User: I have two sequences, a bacterial Colicin E3/pyocin S6 family cytotoxin and a nanobody placed against it, each numbered sequentially along its chain.
Target: MAAVSVAAASGMVKDSSLSKMNGRDVYKEKNGYLFALDTQHGRFEMVNPKNGRHLGEFDFDFNKTKPADKNGSHDLKVR
Starting binder: EVQLVESGGGLVQPGGSLRLSCAASGVTSSAMILGWFRQAPGKGREFVATHTIFGTIDRTNYADSVKGRFTISRDNAGNSVYLQMNSLRAEDTAVYYCLFEILDIDRSDDFYKYWGQGTQVTVSS

Backbone model:
Amino acid sequence: MAAVSVAAASGMVKDSSLSKMNGRDVYKEKNGYLFALDTQHGRFEMVNPKNGRHLGEFDFDFNKTKPADKNGSHDLKVR
Amino acid sequence: EVQLVESGGGLVQPGGSLRLSCAASGVTSSAMILGWFRQAPGKGREFVATHTIFGTIDRTNYADSVKGRFTISRDNAGNSVYLQMNSLRAEDTAVYYCLFEILDIDRSDDFYKYWGQGTQVTVSS
Repeated sequence: MAAVSVAAASGMVKDSSLSKMNGRDVYKEKNGYLFALDTQHGRFEMVNPKNGRHLGEFDFDFNKTKPADKNGSHDLKVR
Repeated sequence: EVQLVESGGGLVQPGGSLRLSCAASGVTSSAMILGWFRQAPGKGREFVATHTIFGTIDRTNYADSVKGRFTISRDNAGNSVYLQMNSLRAEDTAVYYCLFEILDIDRSDDFYKYWGQGTQVTVSS
């Protein structure tokens, strides 16, 4: 789907540094929460910007589709 | 600790309207998922509506059975969520529960979930 359009309409801005660091598109919303794009499934992975921990998976309507994955496999590098 | 109080339930005729309220105390987060669920006798708890608020993200979603009849909303000044229920039907009879899922940016683990005690809605001719 049109992930870039959803991010822009939601007031999110792509963070170039975090995107390069993690090898995928990472968007930041006004309060600092991170949304990593899963283009294959049309989902966002929400991440805490302070520690890189996964907070849940959301569809493009921002319904939570999976809870936080606590094993670290969906965490982001945030340095 | 966050505490939730639902109100606004009652007995109403088919086609009528009710407005449910859920007032939260102790909430300090600006990242929340607010919801309404319902449970009819002998059935599991069923999704009704959500209002997702993450900074500038502001989205509502509804179960198909209530689309066009129910509206979720919130009070910007306070920590209250509402459910306006119009064109009520017998099958809307249930105990309605509010849900606050609250995120604390300084915590790393997950949303904190808080459920209300429930308010009875009865639609009967």
Where do they meet?

Model: Structures and outcomes alike are computed here; nothing has been measured. In the model, the target offers a greasy patch of Tyr33, Phe35, Met46, Leu55 and Phe58, bordered by loops carrying Lys30, Lys50, Lys64 and Lys70. The binder's CDR1 places Ala31 on Tyr33 and Ile33 on Phe58. In CDR2, Phe54 covers Phe35, Met46 and Phe58, while Ile57 lies on Ser10, Phe35 and Phe62. In CDR3, Leu103 sits on the patch, and Glu101 and Asp106 form salt bridges with Lys64 and Lys50.

User: Take the binder's CDR2 first. What does Thr56Gly do?

Model: It is predicted to impair binding, so the start remains the running best. Thr56 hydrogen-bonds to the backbone of the target's Ser10 and rests against Lys30. Gly56 only grazes that area, probably because it has no side chain to reach with.

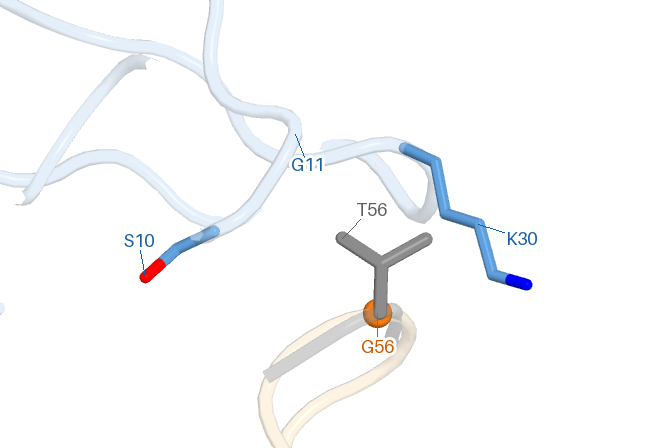
Thr56Gly on the binder, with the old side chain in gray, the new residue in orange and the target's Ser10, Gly11 and Lys30 in blue. Here and below, any dashes link polar atoms that lie close in one sampled model; the text counts only contacts that most of the models share.

User: And Phe54Leu, on the same loop?

Model: This swap is favored by the calculation and becomes the running best. Phe54 and Leu54 both touch the target's Phe35, Met46 and Phe58, so the patch stays covered. A smaller, flexible greasy side chain may simply suit it better than an aromatic ring. Nearby, the binder's Ser30 gains a hydrogen bond to Tyr33, and Thr56 now bonds to Glu29 instead of Ser10.

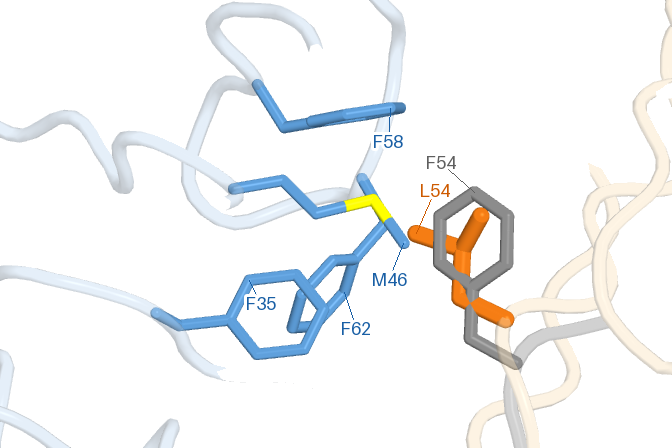
Phe54Leu on the binder, beside the target's Phe35, Met46, Phe58 and Phe62.

User: Now CDR3, with two swaps at once: Leu103Phe/Asp110Arg on the running best.

Model: Predicted affinity is much lower, and Phe54Leu alone is kept. Phe103 still covers Leu55 and adds Met46. Asp110, however, had a salt bridge with the target's Lys70 and contact with Ala68, whereas Arg110 finds no steady partner. The binder's Phe111 also leaves Met46 and Phe58. Replacing an acid with a base near Lys70 is a plausible cost, but this pair cannot say which swap matters.

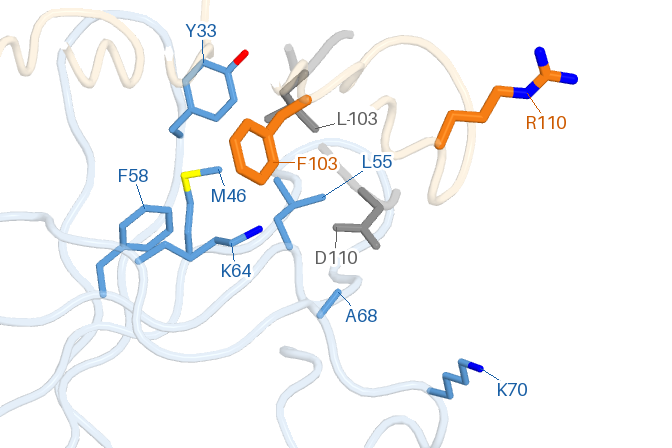
Leu103Phe/Asp110Arg on the binder, with the target's Tyr33, Met46, Leu55, Phe58, Lys64, Ala68 and Lys70.

User: Then what does Leu103Phe do by itself?

Model: Almost nothing: the calculation rates it level with the running best, which stays unchanged. Phe103 keeps Leu55 and adds Tyr33, while the binder's Ile105 loses Tyr33 and Asn48. Both side chains are greasy, which may be why the patch accepts either. It also suggests that the large drop in the previous step came mostly from Arg110, or from combining the two.

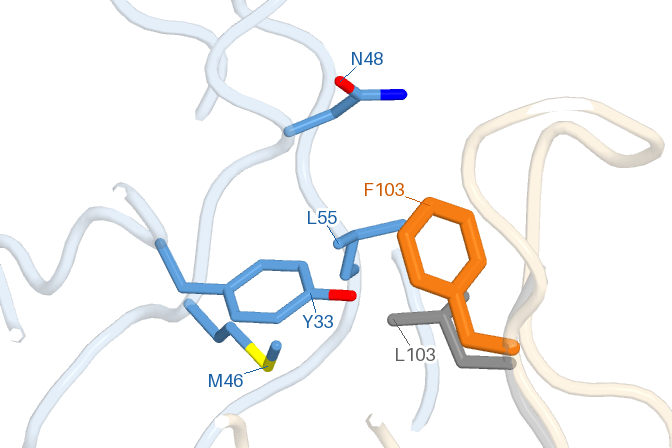
Leu103Phe on the binder, near the target's Tyr33, Met46, Asn48 and Leu55.

User: In CDR1, how does Ala31Lys fare?

Model: It is strongly disfavored by the calculation, so it is dropped. Lys31 still lies against the target's Tyr33, as Ala31 does. Around it, though, Ser30 loses its hydrogen bond to Tyr33 and Leu54 loses Phe35. A long, charged side chain may be a poor replacement for a small, nonpolar one here, although contacts gained by Thr52 and Thr56 leave the size of the drop only partly explained.

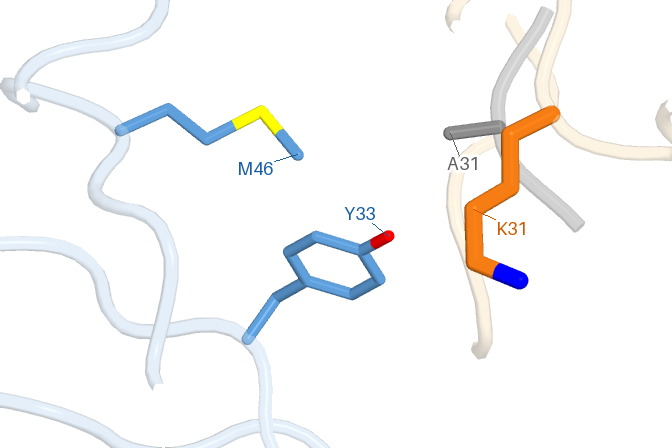
Ala31Lys on the binder, with the target's Tyr33 and Met46.

User: Back in CDR2, consider Gly55Ile/Arg59Met.

Model: The pair is expected to reduce affinity sharply, and the running best stands. Gly55 makes only light contact with the target, while Ile55 presses on Asn31. Arg59 gives up a hydrogen bond to Ser10 on becoming Met59, though it still covers Phe62. Bulk at 55 or lost polarity at 59 could be responsible; the two are not separated.

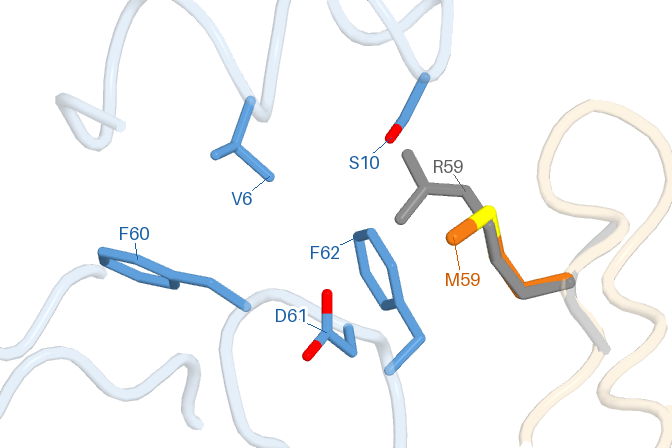
Arg59Met on the binder, around the target's Val6, Ser10, Phe60, Asp61 and Phe62.

User: What about Ser30Ala/Asp109Leu, one swap in CDR1 and one in CDR3?

Model: Together they are predicted to impair binding, and neither is kept. Ala30 cannot make Ser30's hydrogen bond to Tyr33. Asp109 has hydrogen bonds to the target's Asn48 and Asn51 and a salt bridge with Arg53; Leu109 merely leans on Arg53. Losing polar and charged partners is a likely reason, with the blame unassigned between the two.

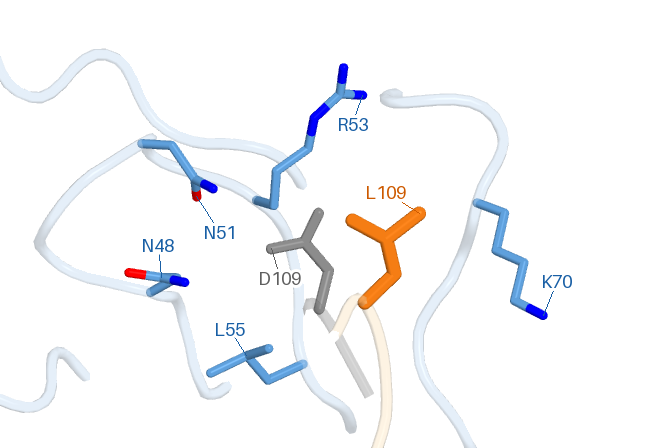
Asp109Leu on the binder, facing the target's Asn48, Asn51, Arg53, Leu55 and Lys70.

User: Would Thr50Ser/Ile57Leu, two conservative swaps, change much?

Model: Yes, for the worse: predicted affinity is lower, and the running best holds. Residue 50 has only slight contact with Asn63 either way. Leu57 keeps Ile57's contacts with Met12, Phe35 and Phe62 and even adds Ser10 and Glu29. The contacts therefore don't explain the loss.

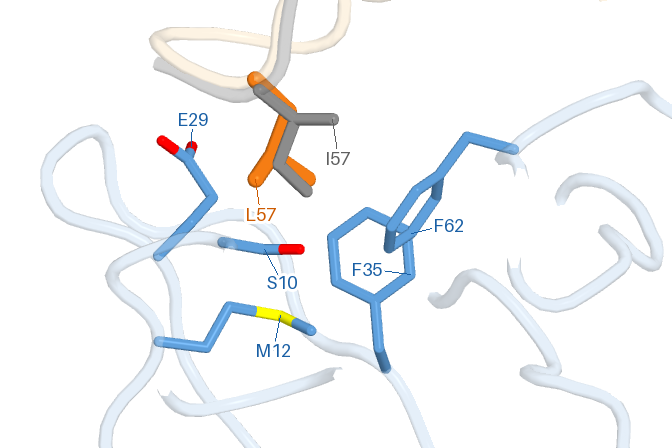
Ile57Leu on the binder, with the target's Ser10, Met12, Glu29, Phe35 and Phe62.

User: And a pair that preserves charge, Arg59Lys/Asp106Glu?

Model: The prediction barely moves, so the running best is not replaced. Lys59 loses the hydrogen bond to Ser10 but stays against Phe62, and Glu106 keeps the salt bridge with the target's Lys50. Conserved charge at both positions may be what makes the pair tolerable. That Ser10 bond, then, seems dispensable in this setting.

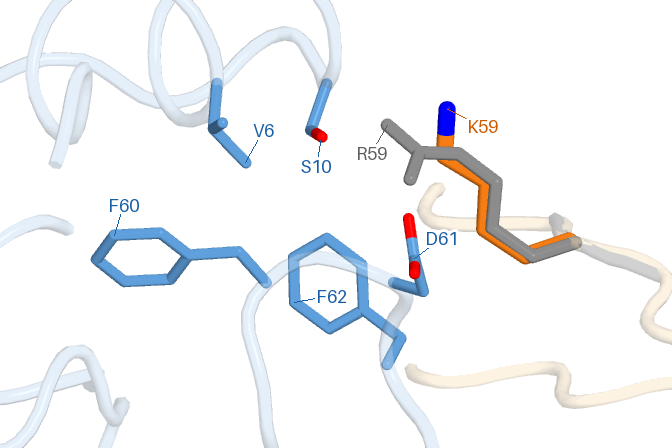
Arg59Lys on the binder, near the target's Val6, Ser10, Phe60, Asp61 and Phe62.

User: Try Ile33Ala/Asp110Arg, joining CDR1 and CDR3.

Model: Binding is predicted to suffer badly, and both swaps are set aside. Ile33 touches Phe58 and Lys64, but Ala33 reaches neither with any constancy. Arg110 again forfeits the salt bridge with Lys70, leaving faint contact with Leu55 and Ala68. Lost greasy bulk and reversed charge are both reasonable suspects.

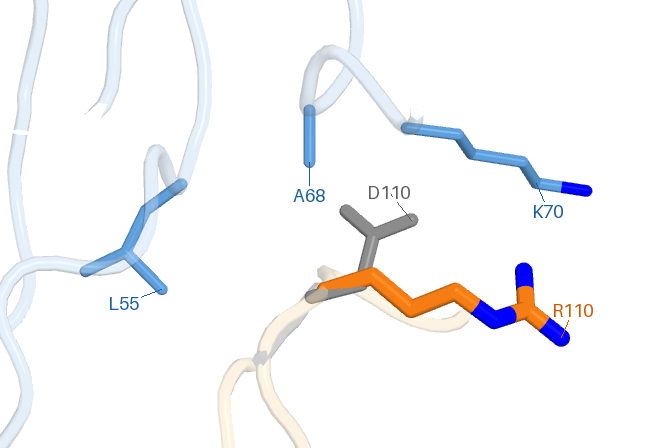
Asp110Arg on the binder, with the target's Leu55, Ala68 and Lys70.

User: How about Ser30Arg/Lys113Asp?

Model: The calculation disfavors it, and the running best is unchanged. Ser30's hydrogen bond to Tyr33 disappears, and Arg30 finds no lasting contact in exchange. Position 113 touches nothing before or after. The lost bond may contribute, but the pair doesn't isolate it.

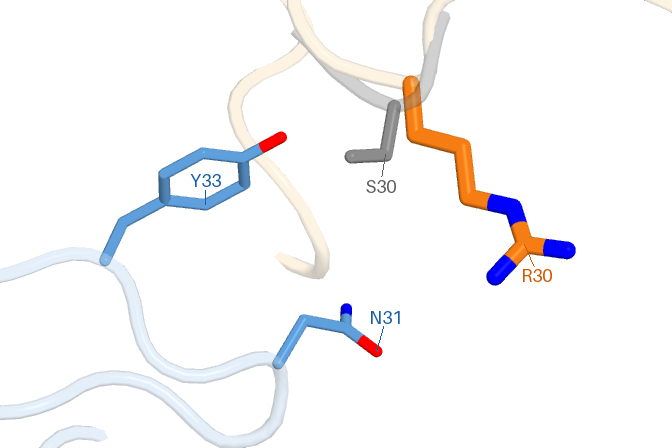
Ser30Arg on the binder, beside the target's Asn31 and Tyr33.

User: Leu54 came in with an earlier step. What happens with Leu54Gly/Gly55Leu?

Model: A steep fall in predicted affinity, so Leu54 and Gly55 both stay. The model can't settle where this altered stretch lies, which leaves no new contacts to interpret. Leu54 had covered Phe35, Met46 and Phe58, and removing that greasy side chain probably hurts, though Leu55 changes at the same time.

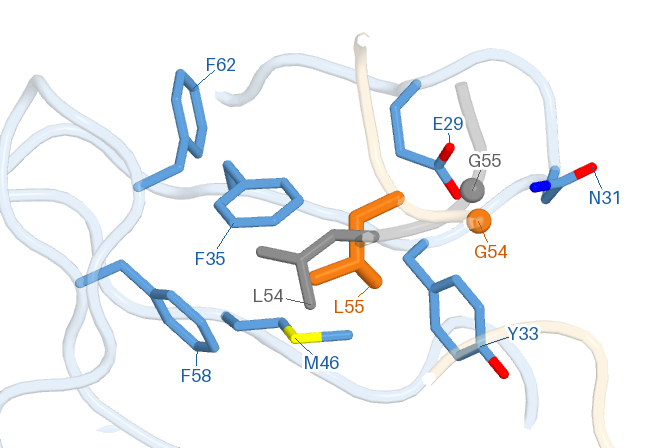
Leu54Gly/Gly55Leu on the binder, with the target's Glu29, Asn31, Tyr33, Phe35, Met46, Phe58 and Phe62.

User: Now Ser108Asp/Asp110Arg.

Model: This pair is predicted to improve binding, and both swaps join Phe54Leu in the running best. Ser108 had only grazed Asn48; at Asp108, the binder's backbone hydrogen-bonds to the target's Lys70. Arg110 loses Asp110's salt bridge and sits near Lys70, like charge facing like. An acid at 108 may offset that repulsion, but several other contacts shift too, so the gain isn't fully explained.

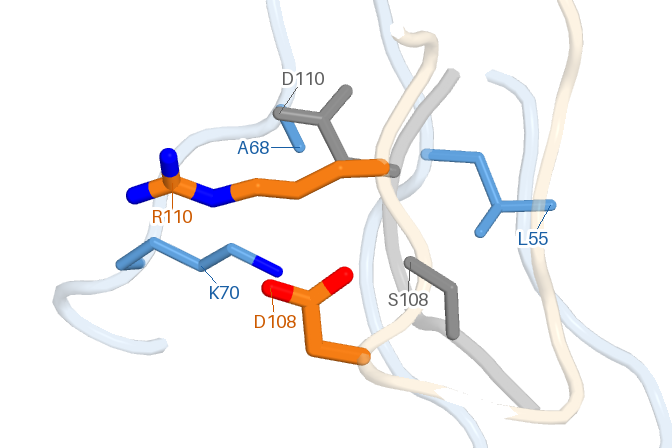
Ser108Asp/Asp110Arg on the binder, around the target's Leu55, Ala68 and Lys70.

User: On that new running best, what does Thr56Arg/Arg107Gly do?

Model: It is expected to enhance affinity, and both swaps are carried forward. The backbone at 56 keeps its hydrogen bond to Glu29. Thr56's side chain bond to Glu29 is lost, but Arg56 lies along Lys30 and Asn31, perhaps because it is longer. Residue 107 has no steady contact before or after, while neighboring Asp106 gains a hydrogen bond to Asn48. Credit can't be divided between the two.

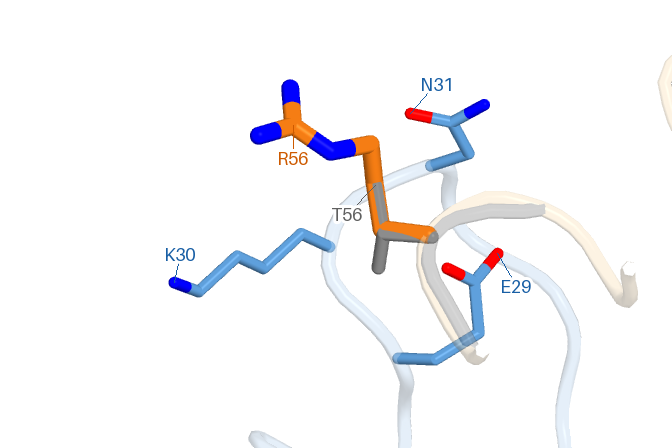
Thr56Arg on the binder, with the target's Glu29, Lys30 and Asn31.

User: Does Ile33Gly, alone, tell us more about CDR1?

Model: It does: predicted affinity drops greatly, and Ile33 remains. Ile33 rests on the target's Lys64, and Gly33 has no side chain to replace that contact. Leu54 also loses Met46, and Ser30 its bond to Tyr33. New contacts from Met32, Thr50 and Thr52 evidently don't compensate.

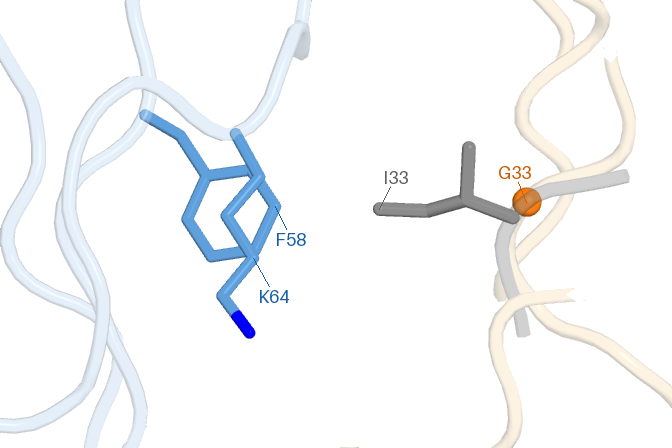
Ile33Gly on the binder, near the target's Phe58 and Lys64.

User: And Gly55Ser, a small change by itself?

Model: Even this is predicted to impair binding, so Gly55 is retained. Ser55 gains a hydrogen bond to Glu29 and contact with Tyr33, which might look helpful. Yet Arg56 now lies close to the target's Lys30, and that repulsion may be part of the cost. The contacts alone don't settle it.

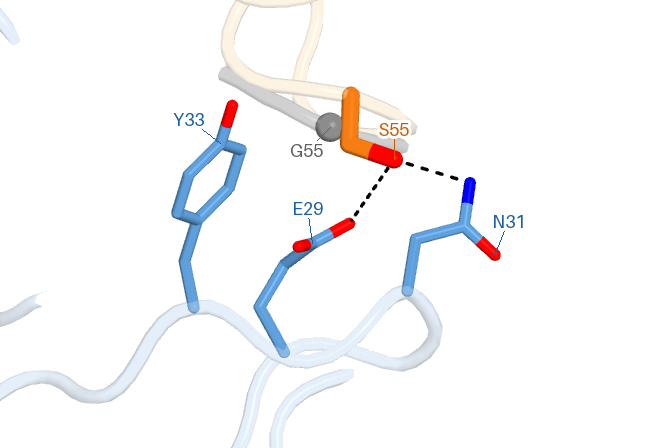
Gly55Ser on the binder, with the target's Glu29, Asn31 and Tyr33.

User: What of Ala31Pro/Phe111Ile?

Model: The swaps are disfavored by the calculation, and the running best stays put. Pro31 loses Ala31's contact with Tyr33. Phe111 covers Met46, Phe58 and Lys64, while Ile111 touches them only lightly, perhaps for want of aromatic breadth. Either swap could be at fault.

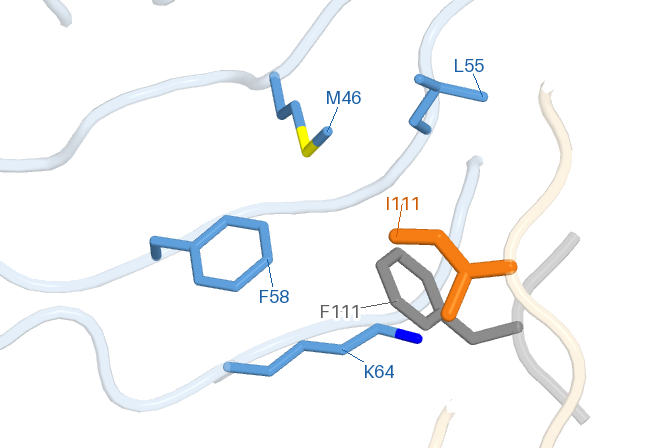
Phe111Ile on the binder, facing the target's Met46, Leu55, Phe58 and Lys64.

User: Which design stands at the end?

Model: The overall best is the start plus Phe54Leu/Thr56Arg/Arg107Gly/Ser108Asp/Asp110Arg, with predicted affinity far higher than the start's.
Final binder: EVQLVESGGGLVQPGGSLRLSCAASGVTSSAMILGWFRQAPGKGREFVATHTILGRIDRTNYADSVKGRFTISRDNAGNSVYLQMNSLRAEDTAVYYCLFEILDIDGDDRFYKYWGQGTQVTVSS

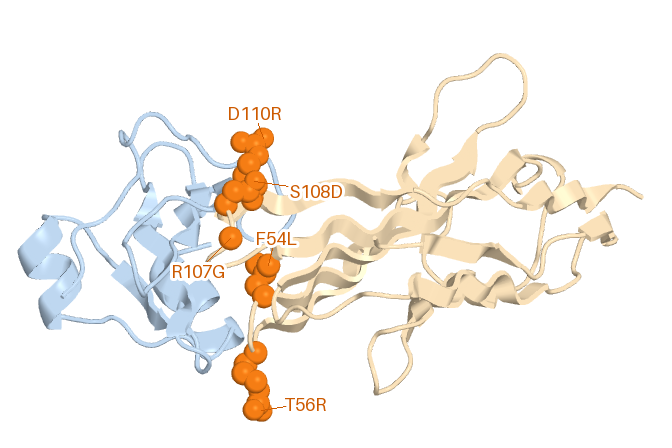
The whole final complex, target in pale blue and binder in pale orange, with the side chains that differ from the start as orange spheres.

User: So what does this target want from a binder?

Model: The predictions favor greasy side chains over its central patch: Leu at 54, Ile at 33, and Leu or Phe at 103. Phe111 and Ile57 also look worth keeping, though their replacements were tested only in pairs. Around the patch, the basic residues favor acids: Asp109 near Arg53, and Asp or Glu at 106 for Lys50. Glu101 pairs with Lys64 but was never varied. Position 59 appears to accept Arg or Lys.

Small residues suit the tight spots: Gly55, where every replacement fared worse, and Ala31. Ser30 is favored for its bond to Tyr33, again from paired swaps. At 56, Arg did well alongside Gly107, while Gly did poorly.

What to avoid is stripping bulk from 33 or 54, adding bulk at 55, or putting a charge at 31. Arg110 calls for caution: it accompanied two large predicted losses and helped only alongside Asp108, so the predictions favor treating those two positions together.